The target was a helix-turn-helix protein from Alphaproteobacteria, with this sequence: MTPDQVLSIREALDLTQAELASVMGYGKAVRVSELERGARKPSPAAERLLKAYAAGYRPDDWPKVVSKKGADNG

The starting binder was a nanobody, numbered here sequentially along its chain: QVQLQESGGGLVQAGSSLRLACAATGSTFGIGRMGWYRQAPGKQRGMVAIIGSRGYALYADSVKGRFTISRDNAKNTVYLQMNSLKPEDTATYYCHAVQRLRGYGLEIEIDYWGQGTQVTVSS

Every structure and every effect on binding described here was computed, and none was measured.

We began with G32I, in CDR1 of the binder, where the glycine only grazed target D14. Predicted binding was essentially unchanged, and the starting design stayed in place. The isoleucine rested against D14 and the pose shifted, bringing binder E107 against target K64 but breaking the salt bridge from binder R100 to target E19. The gains and the loss may have cancelled.

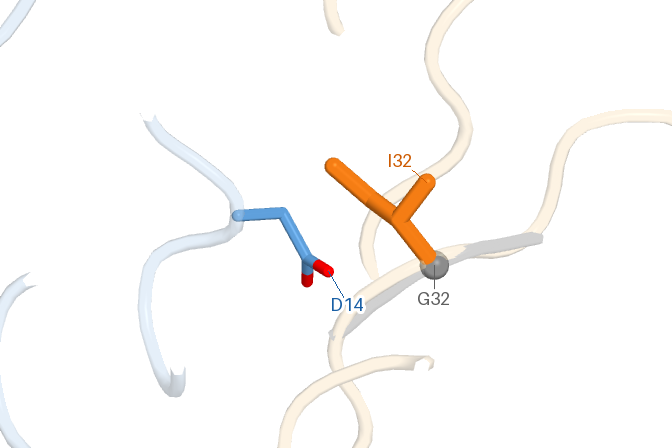
G32I beside target D14, with the old side chain in gray, the new one in orange and the target in blue. Only one of the repeated predictions is pictured each time, with dashes for its possible hydrogen bonds; some don't hold up in repeat predictions, and the text doesn't count them.

Next came R33K/I50F. Binder R33 lay against target L13 and hydrogen-bonded to its backbone, close to the like charge of target R58, while I50 in CDR2 touched target A12. The calculation strongly disfavored the pair, and we set it aside. No reliable pose emerged. Lysine may have been a poor substitute for arginine's hydrogen bonding, or phenylalanine too bulky beside A12.

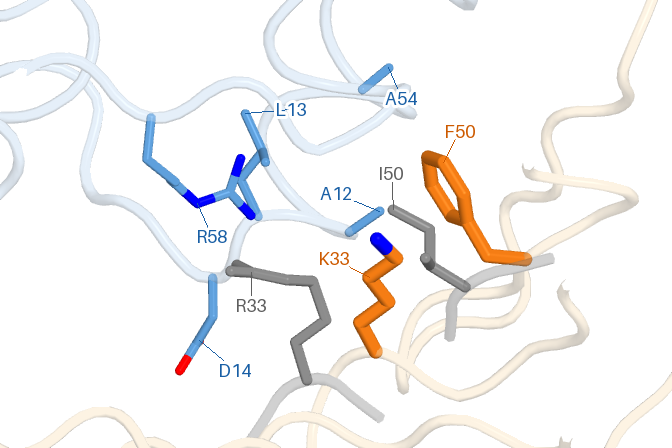
R33K/I50F with target A12, L13, D14, A54 and R58.

The third round tried L106I, at a CDR3 leucine that leaned on target V66. The replacement was predicted to be harmless but no help, so it was not kept. The isoleucine made no lasting contact with the target, which suggests that the leucine's contact had been worth little.

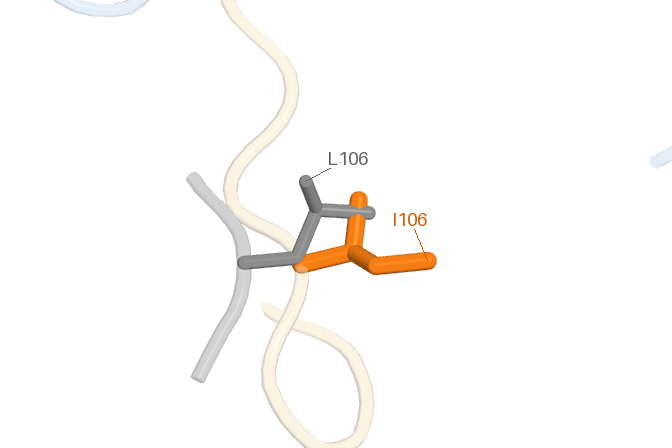
L106I, with no target residue near enough to be drawn.

Then we had S53R/I108L. Binder S53, in CDR2, hydrogen-bonded to target D14 through both backbone and side chain, whereas I108 in CDR3 had no regular partner. Predicted affinity increased, and this became the best design so far. Yet R53 only brushed D14, and L108 stayed clear of the target. A positive charge near the aspartate may have helped, but the contacts did not explain the gain.

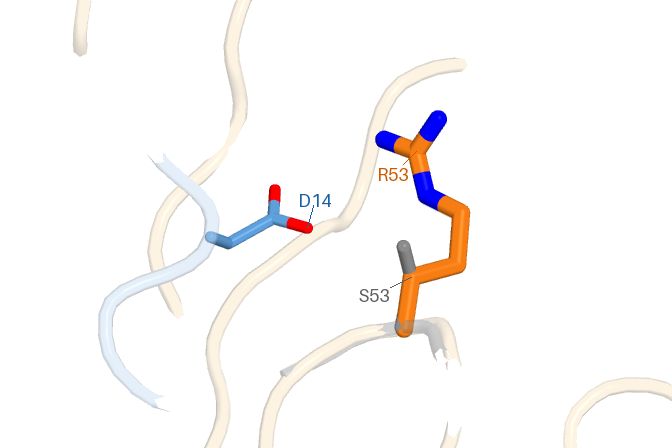
S53R beside target D14.

On that background came E109W, at a CDR3 glutamate that by now only skimmed target W62 and P63. The modelled interaction got much stronger, and the tryptophan was carried forward. Its ring lay against target W62, P63 and V66. This stretch of target loop offered nonpolar surface, which a broad aromatic ring could probably cover far better than a charged carboxylate.

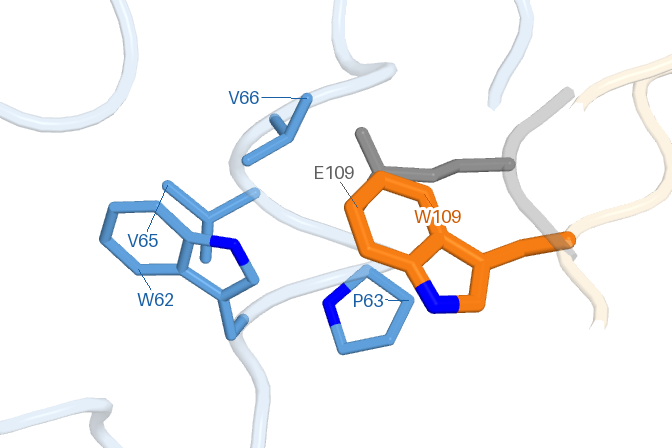
E109W with target W62, P63, V65 and V66.

Round six was R53S/W109R. In the best design so far, binder R53 had settled against target D14 in a salt bridge, and W109 held the contacts just described. Predicted binding was weaker, and both replacements were dropped. S53 lost touch with the target, but R109 was busy: it formed a salt bridge with target E19, hydrogen-bonded to the backbones of D14 and V66, and touched P63 and V65. The pose shifted, drawing binder I110 and D111 onto the target loop and breaking the backbone hydrogen bond between binder G52 and target A12. The new contacts apparently could not repay what had been given up.

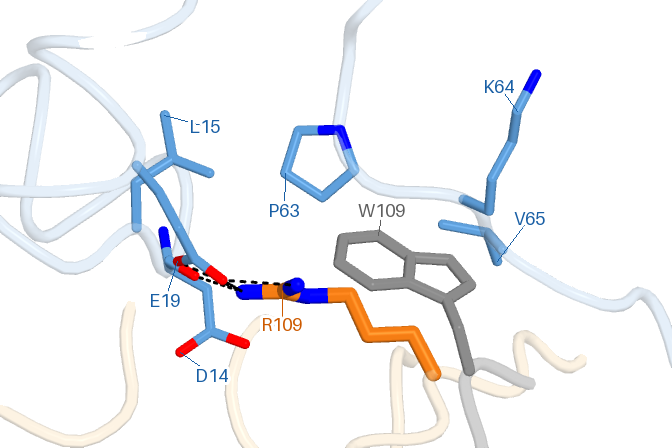
W109R with target D14, L15, E19, P63, K64 and V65.

We turned to R102P/D111N, both in CDR3. R102 formed a salt bridge with target E19, and D111 had no consistent contact. This pair was favored by the calculation and became the best design so far. P102 made no steady contact, but in a shifted pose N111 hydrogen-bonded to target S67 and N73 and nestled against D72 and N73. Binder R33 gained hydrogen bonds to the backbones of target N73 and G74, and framework Y37 gained one to G74. Removing a negative charge may have let the target's acidic tail approach, though the proline could also have helped by shaping CDR3.

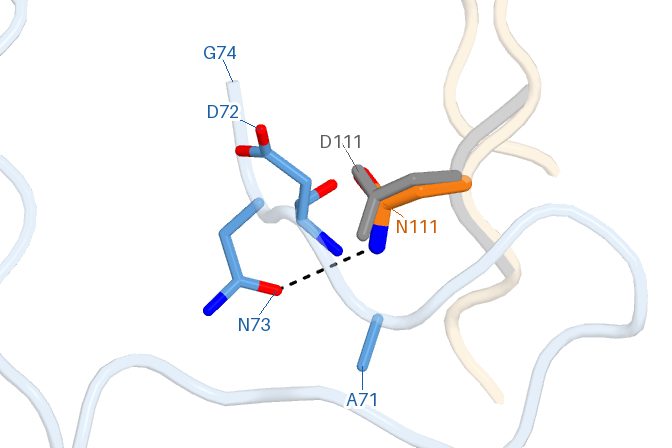
D111N with target A71, D72, N73 and G74.

The next round combined L58S/E107D. Binder L58, in CDR2, sat against target I9, A12 and A54, and binder E107 was near the like charge of target E19. Predicted affinity decreased sharply, so neither was retained. The model could not place the binder with any certainty. A small polar serine would probably leave that hydrophobic patch uncovered, while aspartate kept the negative charge at 107.

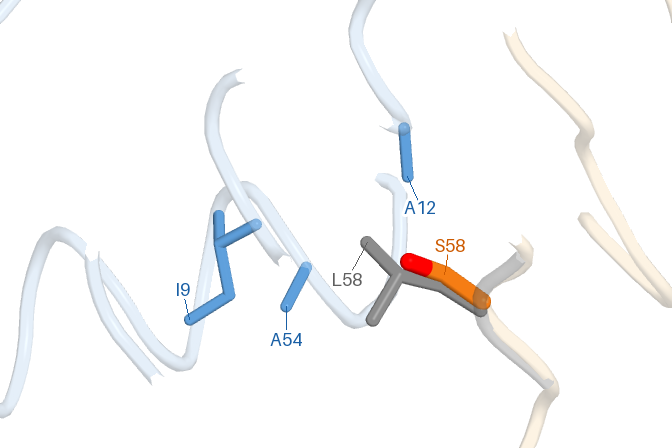
L58S with target I9, A12 and A54.

In round nine we looked at R100I/W109I. Binder R100 formed salt bridges with target D14 and E19 and hydrogen-bonded to the D14 backbone. W109 now lay against target L15, E19, P63 and V65. The combination was predicted to be very harmful and was discarded. There was no dependable complex to inspect, but isoleucine can neither pair with acids nor cover as much surface as tryptophan, and either loss might have been responsible.

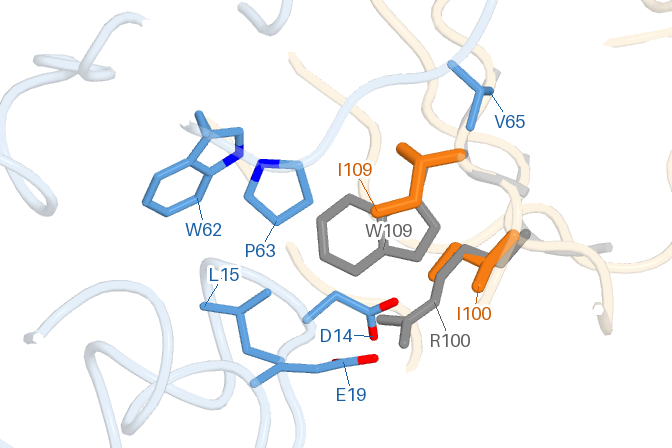
R100I/W109I with target D14, L15, E19, W62, P63 and V65.

L58D/N111D followed, changing the binder leucine over target I9, A12 and A54 and the asparagine that held target S67, D72 and N73. The modelled interaction got far weaker, and the best design so far stood. The binding mode was left unresolved. One carboxylate would have faced a hydrophobic patch and the other the negative charge of D72, both plausibly costly.

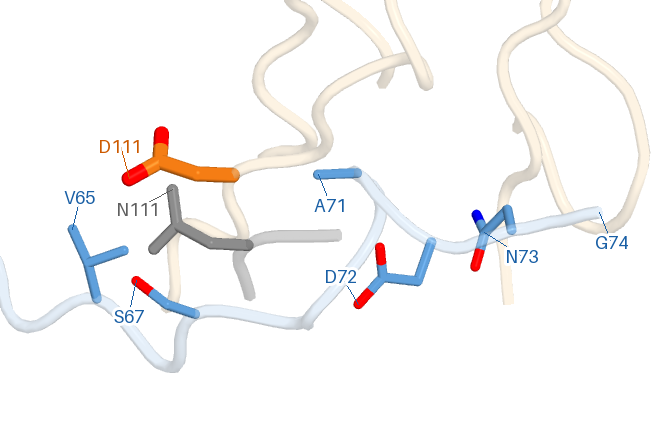
N111D with target V65, S67, A71, D72, N73 and G74.

Then came G52N on its own. This CDR2 glycine made a backbone-to-backbone hydrogen bond with target A12. Predicted binding was much weaker, and the glycine stayed. No convincing pose was found. With the two backbones so close, there was probably no room for the asparagine side chain.

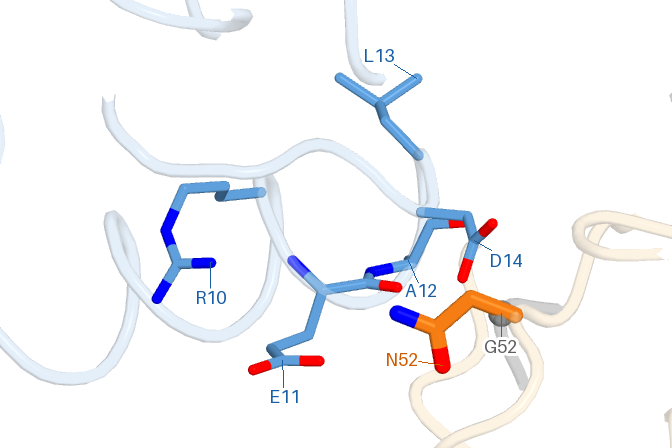
G52N with target R10, E11, A12, L13 and D14.

Round twelve paired two CDR2 replacements, R54M/L58A. R54 lay along target E11 in a salt bridge, and L58 covered target I9, A12 and A54. The calculation heavily disfavored this variant, and we did not keep it. Its placement on the target was uncertain. Methionine gave up the charge pairing and alanine most of the hydrophobic bulk. Serine, aspartate and alanine at 58 had now all fared alike, which pointed to a need for the leucine, although each came with a second replacement.

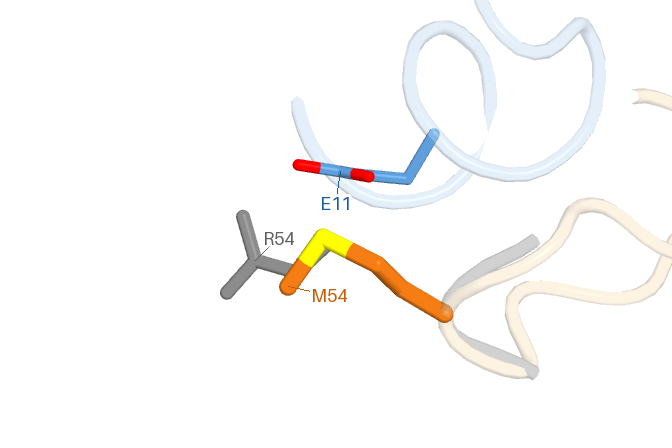
R54M beside target E11.

We moved on to R33H/I110L. Binder R33 hydrogen-bonded to the backbones of target L13, N73 and G74, still near target R58, while binder I110 lightly touched target V65, V66 and S67. Predicted affinity decreased, and the pair was left behind. H33 kept the L13 contacts and avoided the like charge, but no longer held the tail, and L110 had no stable contact. As the pose shifted, binder W109 picked up target W62, but binder Y37 lost target G74 and binder M47 lost target G56. Arginine's reach may have been worth more than its repulsion cost.

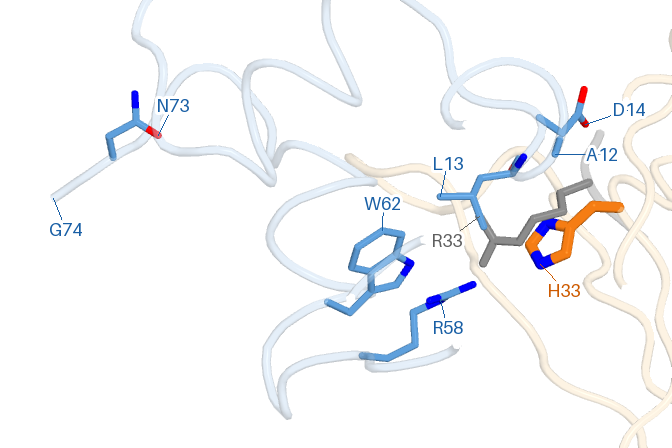
R33H with target A12, L13, D14, R58, W62, N73 and G74.

R33T/G52K changed that same binder arginine, with its bonds to target L13 and the tail, along with the glycine bonded to target A12. These replacements were predicted to do great harm and were not adopted. The model gave no trustworthy arrangement of the two chains. Threonine was probably too short to reach the tail, and lysine at 52 may have crowded the interface as asparagine seemed to.

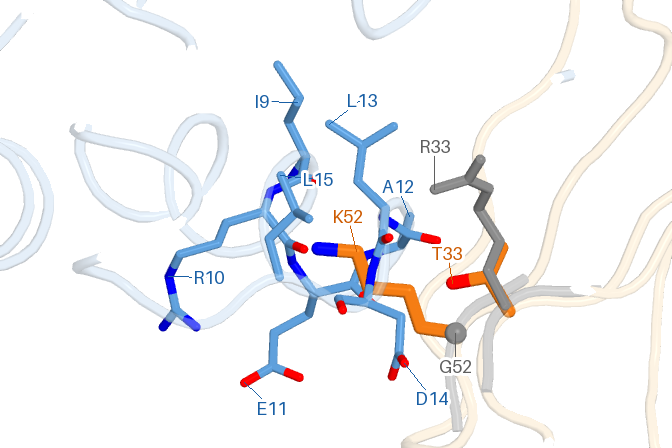
R33T/G52K with target I9, R10, E11, A12, L13, D14 and L15.

Round fifteen tried G32N, at the binder glycine that just reached target D14. Predicted binding became far weaker, so the glycine remained. N32 did hydrogen-bond to D14, as did the backbone of binder R33. However, binder R100 lost its salt bridge to D14, binder R53 lost its backbone hydrogen bond to it, and binder N111 no longer rested on target N73. Isoleucine had been tolerated here in the starting design, so competition for D14 seemed a likelier cause than size alone.

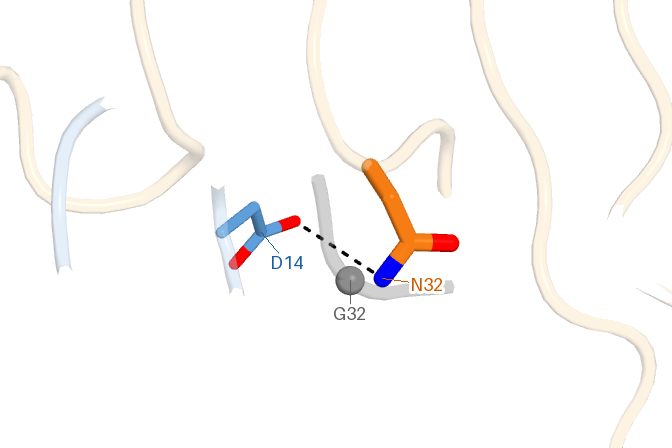
G32N beside target D14.

Another round combined G32S/R54K, at the binder glycine next to target D14 and the arginine paired with target E11. The modelled interaction got weaker, and neither replacement was kept. K54 preserved both the contact and the salt bridge with E11. S32 hydrogen-bonded to D14, and again binder R100 lost its salt bridge there, while binder R33 and N111 each loosened their hold on target N73. The resemblance to G32N pointed toward the serine, though a cost from the lysine could not be excluded.

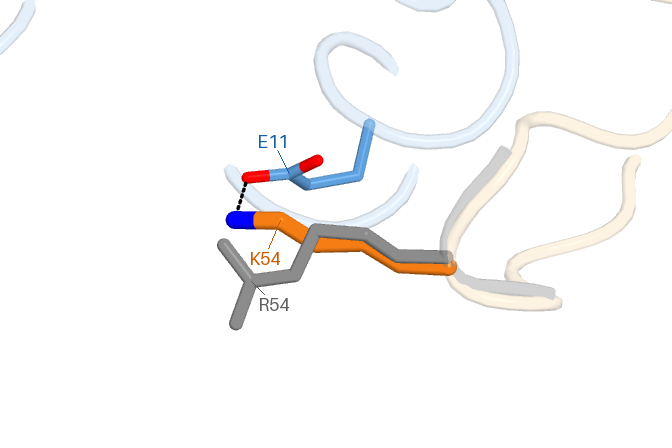
R54K beside target E11.

The best design overall was therefore the one from round seven, carrying S53R/R102P/I108L/E109W/D111N. Its predicted binding was much stronger than that of the starting nanobody, and its interface was modelled with confidence.

Its sequence was: QVQLQESGGGLVQAGSSLRLACAATGSTFGIGRMGWYRQAPGKQRGMVAIIGRRGYALYADSVKGRFTISRDNAKNTVYLQMNSLKPEDTATYYCHAVQRLPGYGLELWINYWGQGTQVTVSS

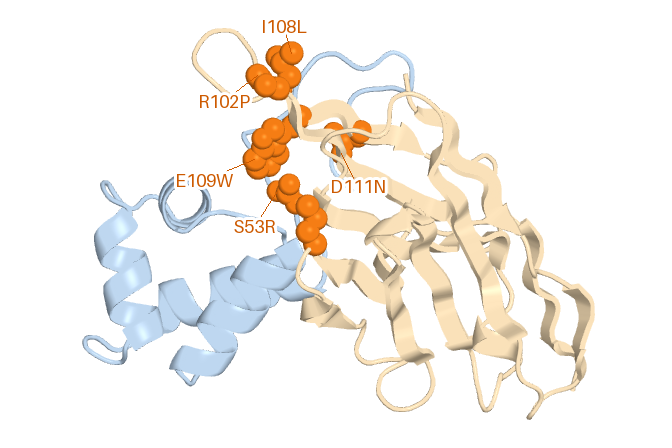
The whole final complex, with the target in pale blue, the binder in pale orange and the side chains that differ from the start as orange spheres.

So what did this target want from a binder? Along its first helix, the predictions favored a close CDR2 fit: glycine at 52 against the target A12 backbone, leucine at 58 over target I9, A12 and A54, and Y56, which was never varied, lying alongside. They favored positive side chains facing the target's acids, with binder R54 at E11, R53 at D14 and R100 bridging D14 and E19, although the salt bridge from binder R102 proved dispensable. The clearest single gain was a large aromatic at binder 109, against the target surface around P63. For the target's tail, they favored a neutral asparagine at binder 111 and a long arginine at 33, with framework Y37, R45 and W113 also in contact.

The predictions argued against side chains at binder 52 and against polar groups at 32 that compete for target D14. Less certainly, since these came in pairs, they disfavored small or charged residues at 58, an acid at 111 and the loss of arginine at 33 or 100. A new hydrogen bond was no assurance of stronger predicted binding when it displaced contacts already in place.